# Side-chain replacements in a minibinder against a Streptomyces barstar-domain protein

The target was a barstar (barnase inhibitor) domain-containing protein from Streptomyces, possibly a single domain of it: MNLEPGLTVIRPDGADEAIKAAAAEGRPLYQFATDDQAGSEALFCAVRSALPLDPPVVGSSSWDALSDSLWEGIHSKNHGRVAILWTDATTFADESPEDYRMAIAVLKGVAEALSDETATVGRPTDVCIYVGRSDNPVR

The starting design was a 73-residue minibinder: MTLLDAIEVVRRVFADNPKAKAAGEAILNRLKAEGVQIGRLMAYEDDDGSHHFRVFYLQNGEPKRIYARYPKR

Folding the sequences together gives this model.
Amino acid sequence: MNLEPGLTVIRPDGADEAIKAAAAEGRPLYQFATDDQAGSEALFCAVRSALPLDPPVVGSSSWDALSDSLWEGIHSKNHGRVAILWTDATTFADESPEDYRMAIAVLKGVAEALSDETATVGRPTDVCIYVGRSDNPVR
Amino acid sequence: MTLLDAIEVVRRVFADNPKAKAAGEAILNRLKAEGVQIGRLMAYEDDDGSHHFRVFYLQNGEPKRIYARYPKR
């Protein structure tokens, strides 16, 4: 499996391949899981413990705060290449589609902003994001 | 991002917090006067009504950032 920049939705059983690909490249990988939970609080709870946030997003469920914090946390570590894996978002997306859209927009927007030479003033980070989700969202 | 674009973002997002708006504009105007290249600007209102400002910029080849938090009004 070749890791691709930006955000890609994969089957949940593709998560192990993404993990192996990141390890083979020596690319730092940040994993988070929402399991059988849904809603913005579940998302923020999962990412607080798993993603490099600066500052920590404690006591807030602001999507803008998450976007700011995640960009800074990744950029300041200066790894040049990172991966993020949301292992299985199926239940989250099915039960809270609006929050799922917001989470996807934040993750995608952060990856795009980190790849931008202007936004990073010449210090881009290549971010590969994989979101595990079933192909049958209407079940 | 251009300085003009950044100032317009601050004016829009901090419209109902005059102290935050003035402070953000002052920071951006100072950076303009120093001739620095600005990159990403983030300006937002948090759940508690506070306003947050972050600008990333390059000064003398060194990446730098300013972060400020302004209470609601």

The site combined an acidic helical stretch of the target (Asp64, Asp68 and Glu72) with the rings of Trp71 and His75. Target loops supplied polar groups around Asp54 and Ser60, and a nonpolar surface at Val121. The binder faced this site with three strands: the first carried Arg40, Met42 and Tyr44, the second Arg54, Phe56 and Leu58, and the third Pro63 and Arg65.

Every structure and every effect on binding described here came from computation, and none was measured. Each mutant was made from, and ranked against, the best design up to that point, called the current lead.

1. The first mutant combined Y44D and P63V. Binder Tyr44 had rested against target Asp64, Ala65 and Asp68, and Pro63 against target Arg123. The pair ranked far worse than the start and was dropped. No reliable bound pose emerged. A carboxylate facing the target's aspartates would plausibly be repelled, but the effects of the two replacements could not be separated.

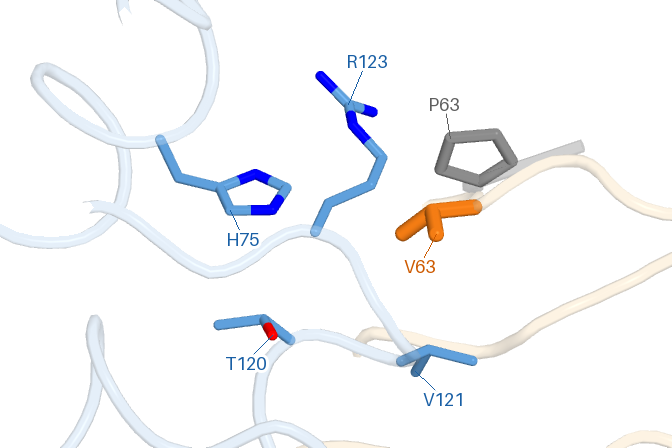
P63V laid onto the earlier design's pose, with the old side chain gray, the new one orange, and target His75, Thr120, Val121 and Arg123 blue. These views use one predicted model apiece and draw its polar contacts as dashes; the text goes by what most predictions agree on, which may be fewer bonds.

2. R65L replaced a third-strand arginine that had formed a salt bridge with target Glu72 and a hydrogen bond with His75. This mutant also ranked far worse, and it could not be placed on the target with confidence. Leucine can neither pair with a charge nor form side-chain hydrogen bonds, so it was probably a poor match for this polar patch.

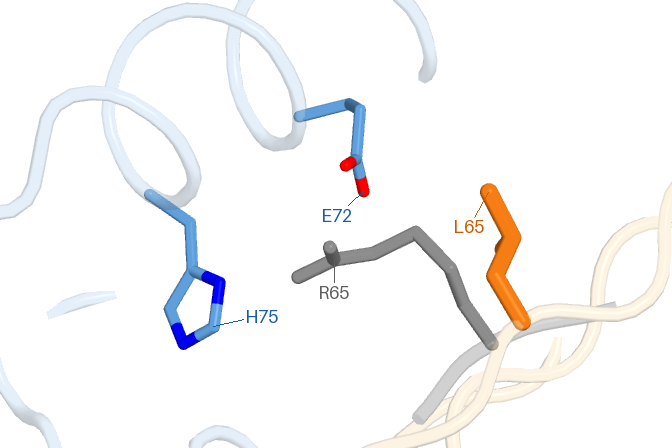
R65L beside target Glu72 and His75.

3. L58F put an aromatic ring on the second strand, where leucine had touched target Val121. It ranked worse, leaving the start as the current lead. The phenylalanine still met Val121, but the backbone hydrogen bond between binder Arg40 and target Ala119 was lost. The extra bulk reached no new partner and may have shifted the sheet against the target loop.

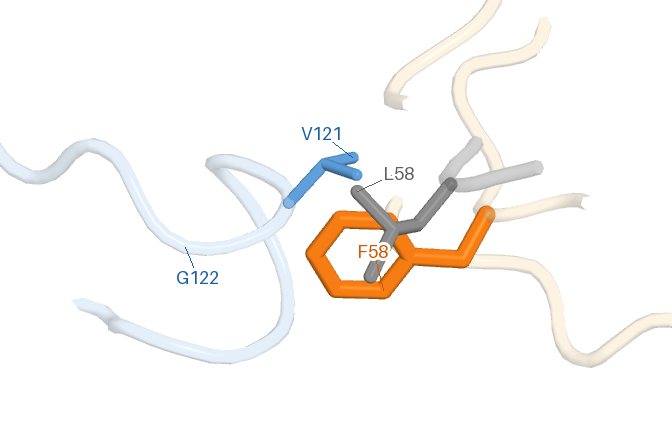
L58F near target Val121 and Gly122.

4. F56V shrank a second-strand residue whose ring had contacted target Trp71, His75, Thr120 and Val121. The mutant ranked far better and became the current lead. Val56 touched only Trp71. Elsewhere, binder Tyr67 came to rest on target Pro55, and binder Arg40 lost its backbone hydrogen bond to Ala119. The ring had probably crowded the interface despite its many contacts, and valine may have let the sheet settle more comfortably.

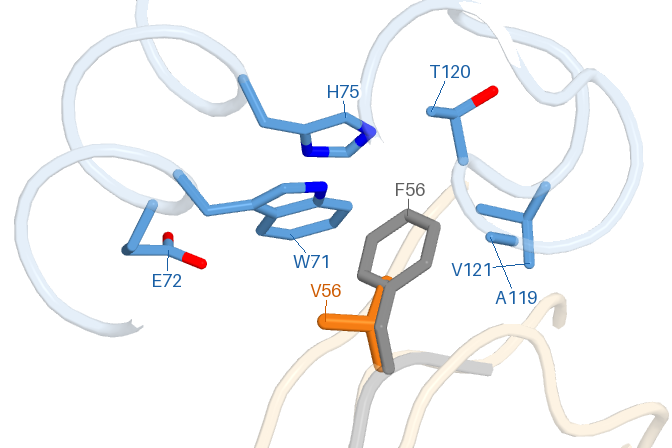
F56V among target Trp71, His75, Thr120 and Val121.

5. V56I and L58V enlarged the binder residue on target Trp71 and trimmed the one on target Val121. Together they ranked far worse. Ile56 reached Val121 as well as Trp71, while Val58 stayed in touch with Val121. Renewed crowding at position 56 would fit the behavior of phenylalanine there, although the shorter side chain at 58 could also have been responsible.

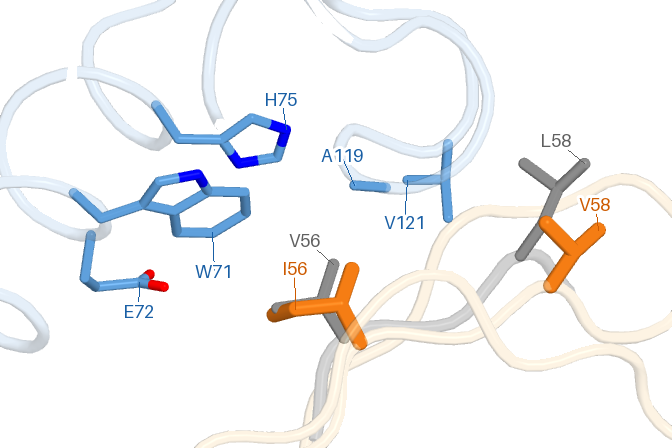
V56I and L58V with target Trp71, His75 and Val121.

6. R40S and R65H exchanged two binder arginines. Arg40 had lain against target Trp71 and Ala119, and Arg65 had engaged target Glu72 and His75. The result ranked far worse. Ser40 hydrogen-bonded to the Ala119 backbone but no longer reached Trp71, and His65 made a hydrogen bond to Glu72 in place of the salt bridge. Binder Met42 also left target Asp64. Reduced cover of Trp71 and less positive charge near an acidic surface were both plausible causes.

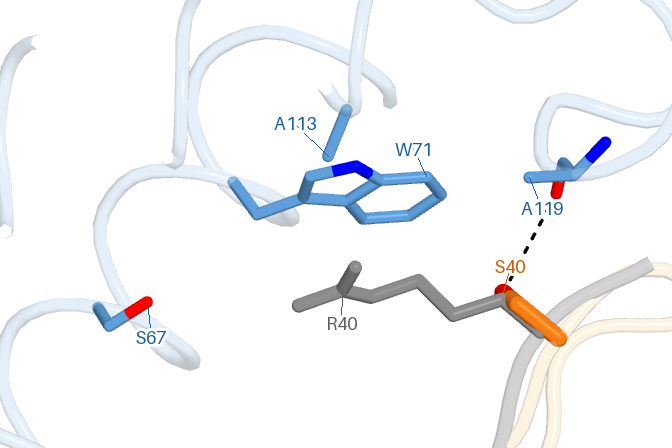
R40S with target Ser67, Trp71, Ala113 and Ala119.

7. R40Y alone replaced the arginine lying on target Trp71 and Ala119. The ranking was essentially unchanged, and the current lead kept Arg40. Tyrosine held the Trp71 contact, gave up Ala119 and hydrogen-bonded to target Asp68. In this background, a ring with a polar tip seemed a roughly even trade for arginine.

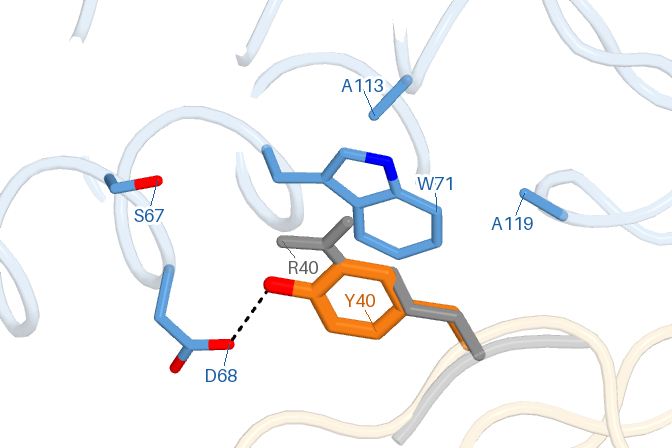
R40Y near target Asp68, Trp71 and Ala119.

8. R65T came with R73Q. Binder Arg65 had made the salt bridge to target Glu72 and the hydrogen bond to His75, whereas the binder's terminal Arg73 had no lasting contact. This mutant ranked better, and both replacements were carried forward. Thr65 simply leaned on Glu72, and Gln73 found no steady partner. Binder Met42 lost touch with target Asp64, as did binder Asp47 with target Ser62. The contacts did not explain the gain, and neither replacement could be credited alone.

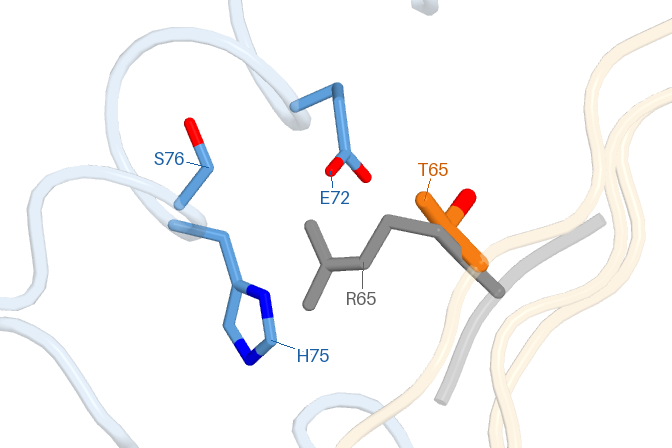
R65T beside target Glu72, His75 and Ser76.

9. R40Y was paired with L41F in the new lead. Arg40 still touched target Trp71 and Ala119, while its neighbor Leu41 had no regular target partner. The mutant ranked about level with the current lead and was not kept. Tyr40 met Trp71, hydrogen-bonded to target Asp68 and made a backbone hydrogen bond with Ala119; Phe41 gained no stable contact. Binder Met42 and Val56 reached target Asp64 and Val121, respectively, while binder Thr65 left Glu72. These gains and losses may have cancelled.

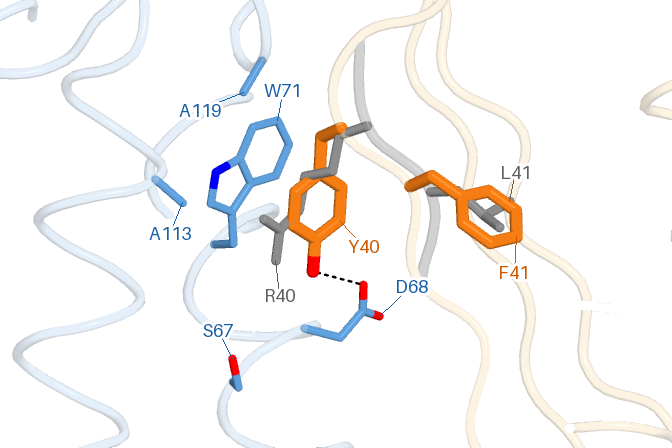
R40Y and L41F with target Ser67, Asp68, Trp71 and Ala119.

10. D47H and R54K altered two charged binder residues. Asp47 had hydrogen-bonded to the backbone of target Ser61. Arg54 had formed salt bridges with target Asp68 and Glu72 and a hydrogen bond to the backbone of target Asp54. The pair ranked far worse, with no dependable pose to inspect. Lysine keeps the charge but lacks arginine's broad, branched set of hydrogen-bond donors, so it may have failed to span those partners. The loop replacement could have contributed too.

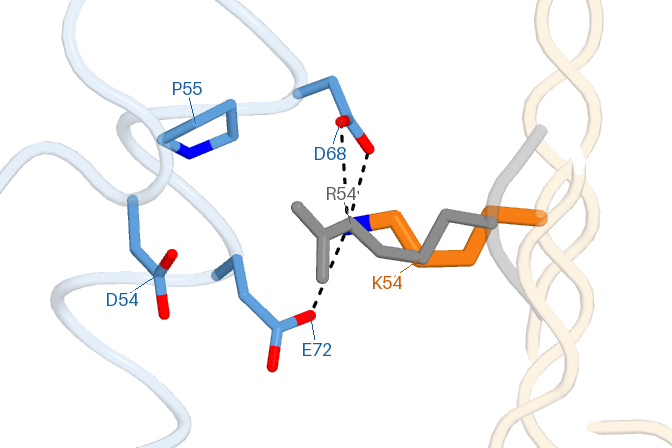
R54K among target Asp54, Pro55, Asp68 and Glu72.

11. R40Y was next made by itself in the lead carrying Thr65 and Gln73, again replacing the arginine on target Trp71 and Ala119. This time it ranked worse. Tyr40 touched Trp71 and hydrogen-bonded to target Asp68, and the surrounding contacts shifted as in mutant 9, including the separation of binder Thr65 from target Glu72. The backbone bond to Ala119 seen in that mutant was absent. Tyrosine's effect evidently depended on its background, and Phe41 may have offset its cost indirectly.

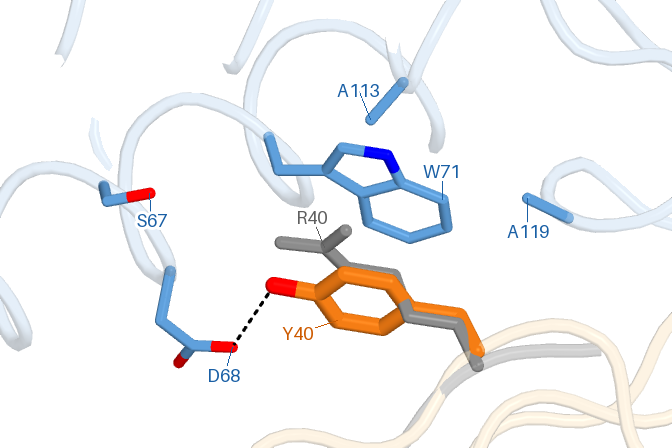
R40Y facing target Ser67, Asp68, Trp71 and Ala119.

12. V56F restored the starting phenylalanine where valine had touched only target Trp71. The reversal ranked far worse. The ring regained target His75, Thr120 and Val121, binder Arg40 formed a salt bridge with target Asp68, and binder Met42 reached Asp64. Binder Pro63, however, lost target Val121. Together with mutant 4, this showed a preference for valine in two backgrounds, most likely because the space was too tight for a ring.

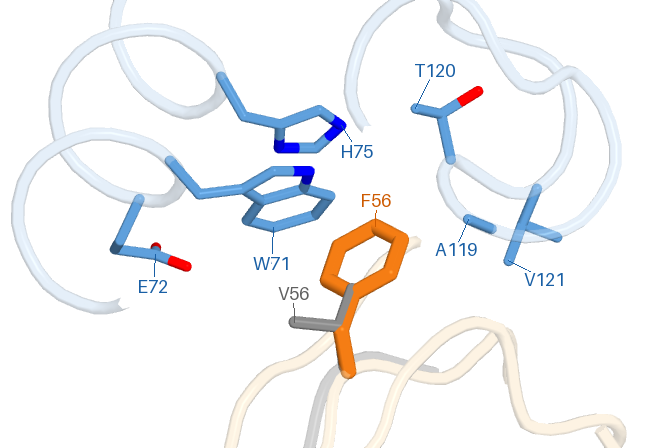
V56F among target Trp71, His75, Thr120 and Val121.

13. R40F put a wholly nonpolar ring in place of the arginine on target Trp71 and Ala119. It ranked far worse. Phe40 kept both partners, and binder Met42 and Val56 added contacts with target Asp64 and Val121, so the contacts alone gave no explanation. Since arginine and tyrosine both fared better, a polar end probably mattered this close to the target's acidic helix.

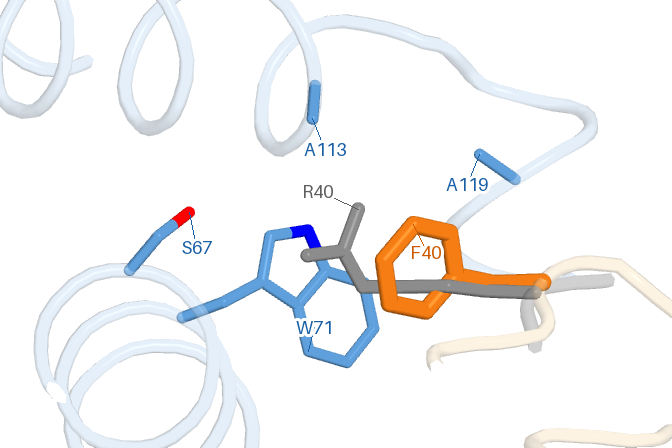
R40F with target Ser67, Trp71, Ala113 and Ala119.

14. R40Y and T65K changed the binder residues resting on target Trp71 and Ala119 and on target Glu72, respectively. The combination ranked worse. Lys65 made a salt bridge with Glu72 and a hydrogen bond to target His75, much as the starting arginine had, and Tyr40 again engaged target Asp68 and Trp71. R40Y alone had also ranked worse, so lysine could not be blamed, but its polar contacts did not rescue the mutant.

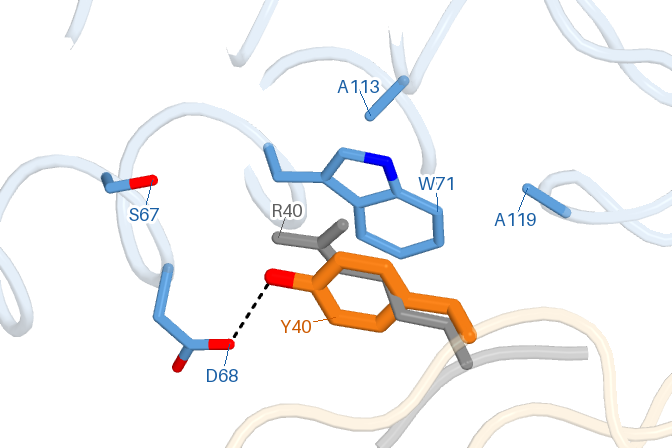
R40Y beside target Asp68, Trp71, Ala113 and Ala119.

15. I38L accompanied R40Y on the first strand. Ile38 had made no persistent target contact, unlike Arg40 on target Trp71 and Ala119. Once more the mutant ranked worse. Leu38 only grazed target Thr118, and Tyr40 lay on Trp71 and Ala119 without bonding to Asp68. Binder Met42, Asp47 and Val56 picked up target Asp64, Ser62 and Val121, respectively, while binder Thr65 lost Glu72. The tyrosine could have accounted for the result, with leucine adding little.

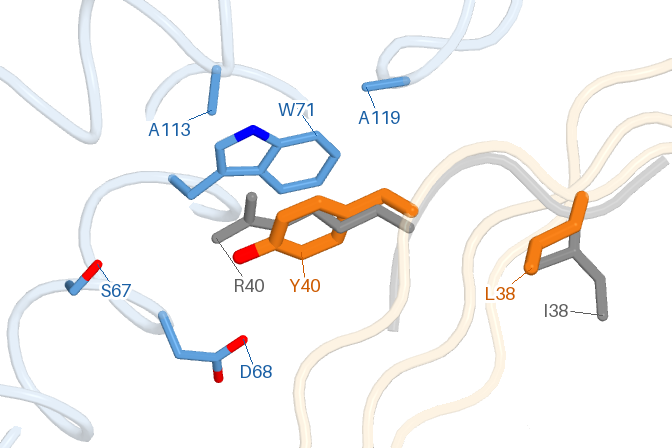
R40Y and I38L with target Ser67, Asp68, Trp71 and Ala119.

16. Y44N removed the binder ring that had covered target Asp64, Ala65 and Asp68. The mutant ranked far worse. Asn44 made only glancing contact with Asp64. Nearby, binder Asp46 switched its hydrogen bond from target Ser60 to Ser62, and binder Asp47 lost its bond to the target Ser61 backbone. A new salt bridge from binder Arg40 to Asp68 did not compensate. The tyrosine probably both covered the helix and held the neighboring aspartates in position.

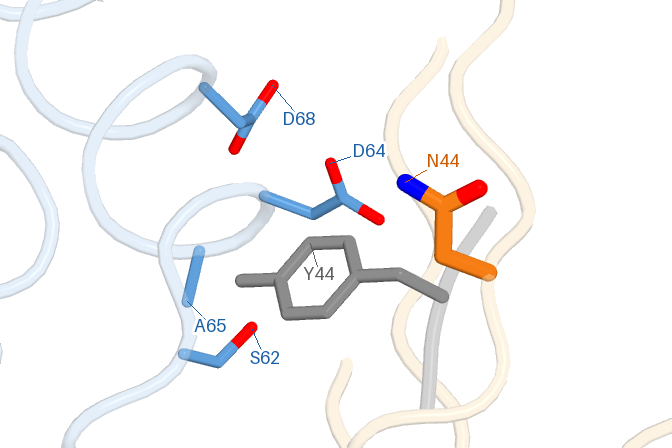
Y44N opposite target Ser62, Asp64, Ala65 and Asp68.

17. T65Q lengthened the binder side chain that had leaned on target Glu72. It ranked worse, and threonine stayed. Gln65 hydrogen-bonded to Glu72, while binder Met42 and Val56 gained target Asp64 and Val121. An exposed hydrogen bond may have been worth too little to repay the ordering of a flexible side chain, particularly as threonine suits a strand well.

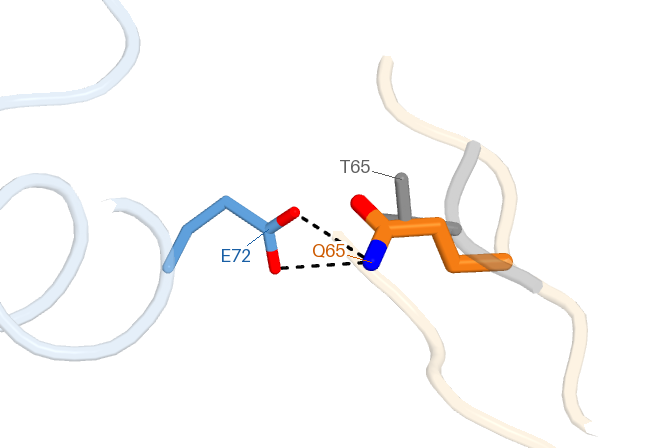
T65Q beside target Glu72.

The best design overall was mutant 8, which carried F56V, R65T and R73Q: MTLLDAIEVVRRVFADNPKAKAAGEAILNRLKAEGVQIGRLMAYEDDDGSHHFRVVYLQNGEPKTIYARYPKQ

It ranked far better than the start, and its interface was predicted with confidence.

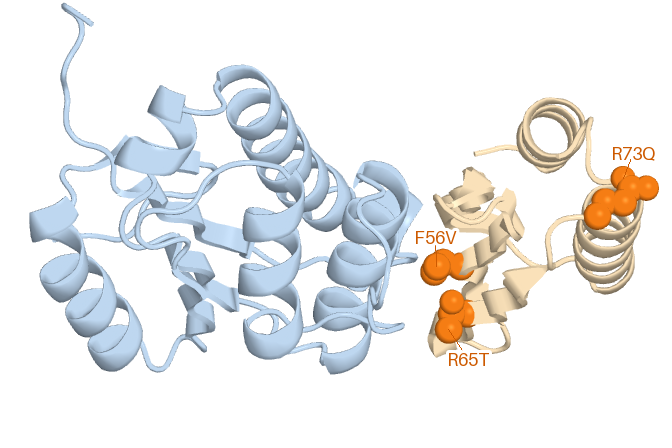
The whole final complex, with the target pale blue, the binder pale orange, and the side chains changed by F56V, R65T and R73Q as orange spheres.

Along the target's acidic helix, the predictions favored a broad aromatic side chain, Tyr44, over target Asp64, Ala65 and Asp68, with binder Met42 alongside. Binder Arg54 bridged target Asp68 and Glu72, and binder Asp46 and Asp47 hydrogen-bonded to the target loop at Ser60 and Ser61. Arg54 and Asp47 looked worth keeping, though they were only replaced together.

Around target Trp71 and Val121, the predictions favored modest aliphatic residues: valine at binder position 56, the clearest preference of the series, and leucine at 58. Binder Pro63 added contacts with target Val121 and Arg123, and binder Tyr67 with target Pro55. Position 40 did best with a long, polar-ended side chain, arginine being at least as good as tyrosine in every background. At position 65, opposite target Glu72, the best design used a compact, polar threonine and needed no salt bridge.

The predictions disfavored phenylalanine at binder positions 40, 56 and 58, leucine or glutamine at 65, and a small polar residue at 44. Extra contacts often accompanied a worse ranking, so side-chain size and polarity appeared to be better guides to predicted binding than the number of target residues touched.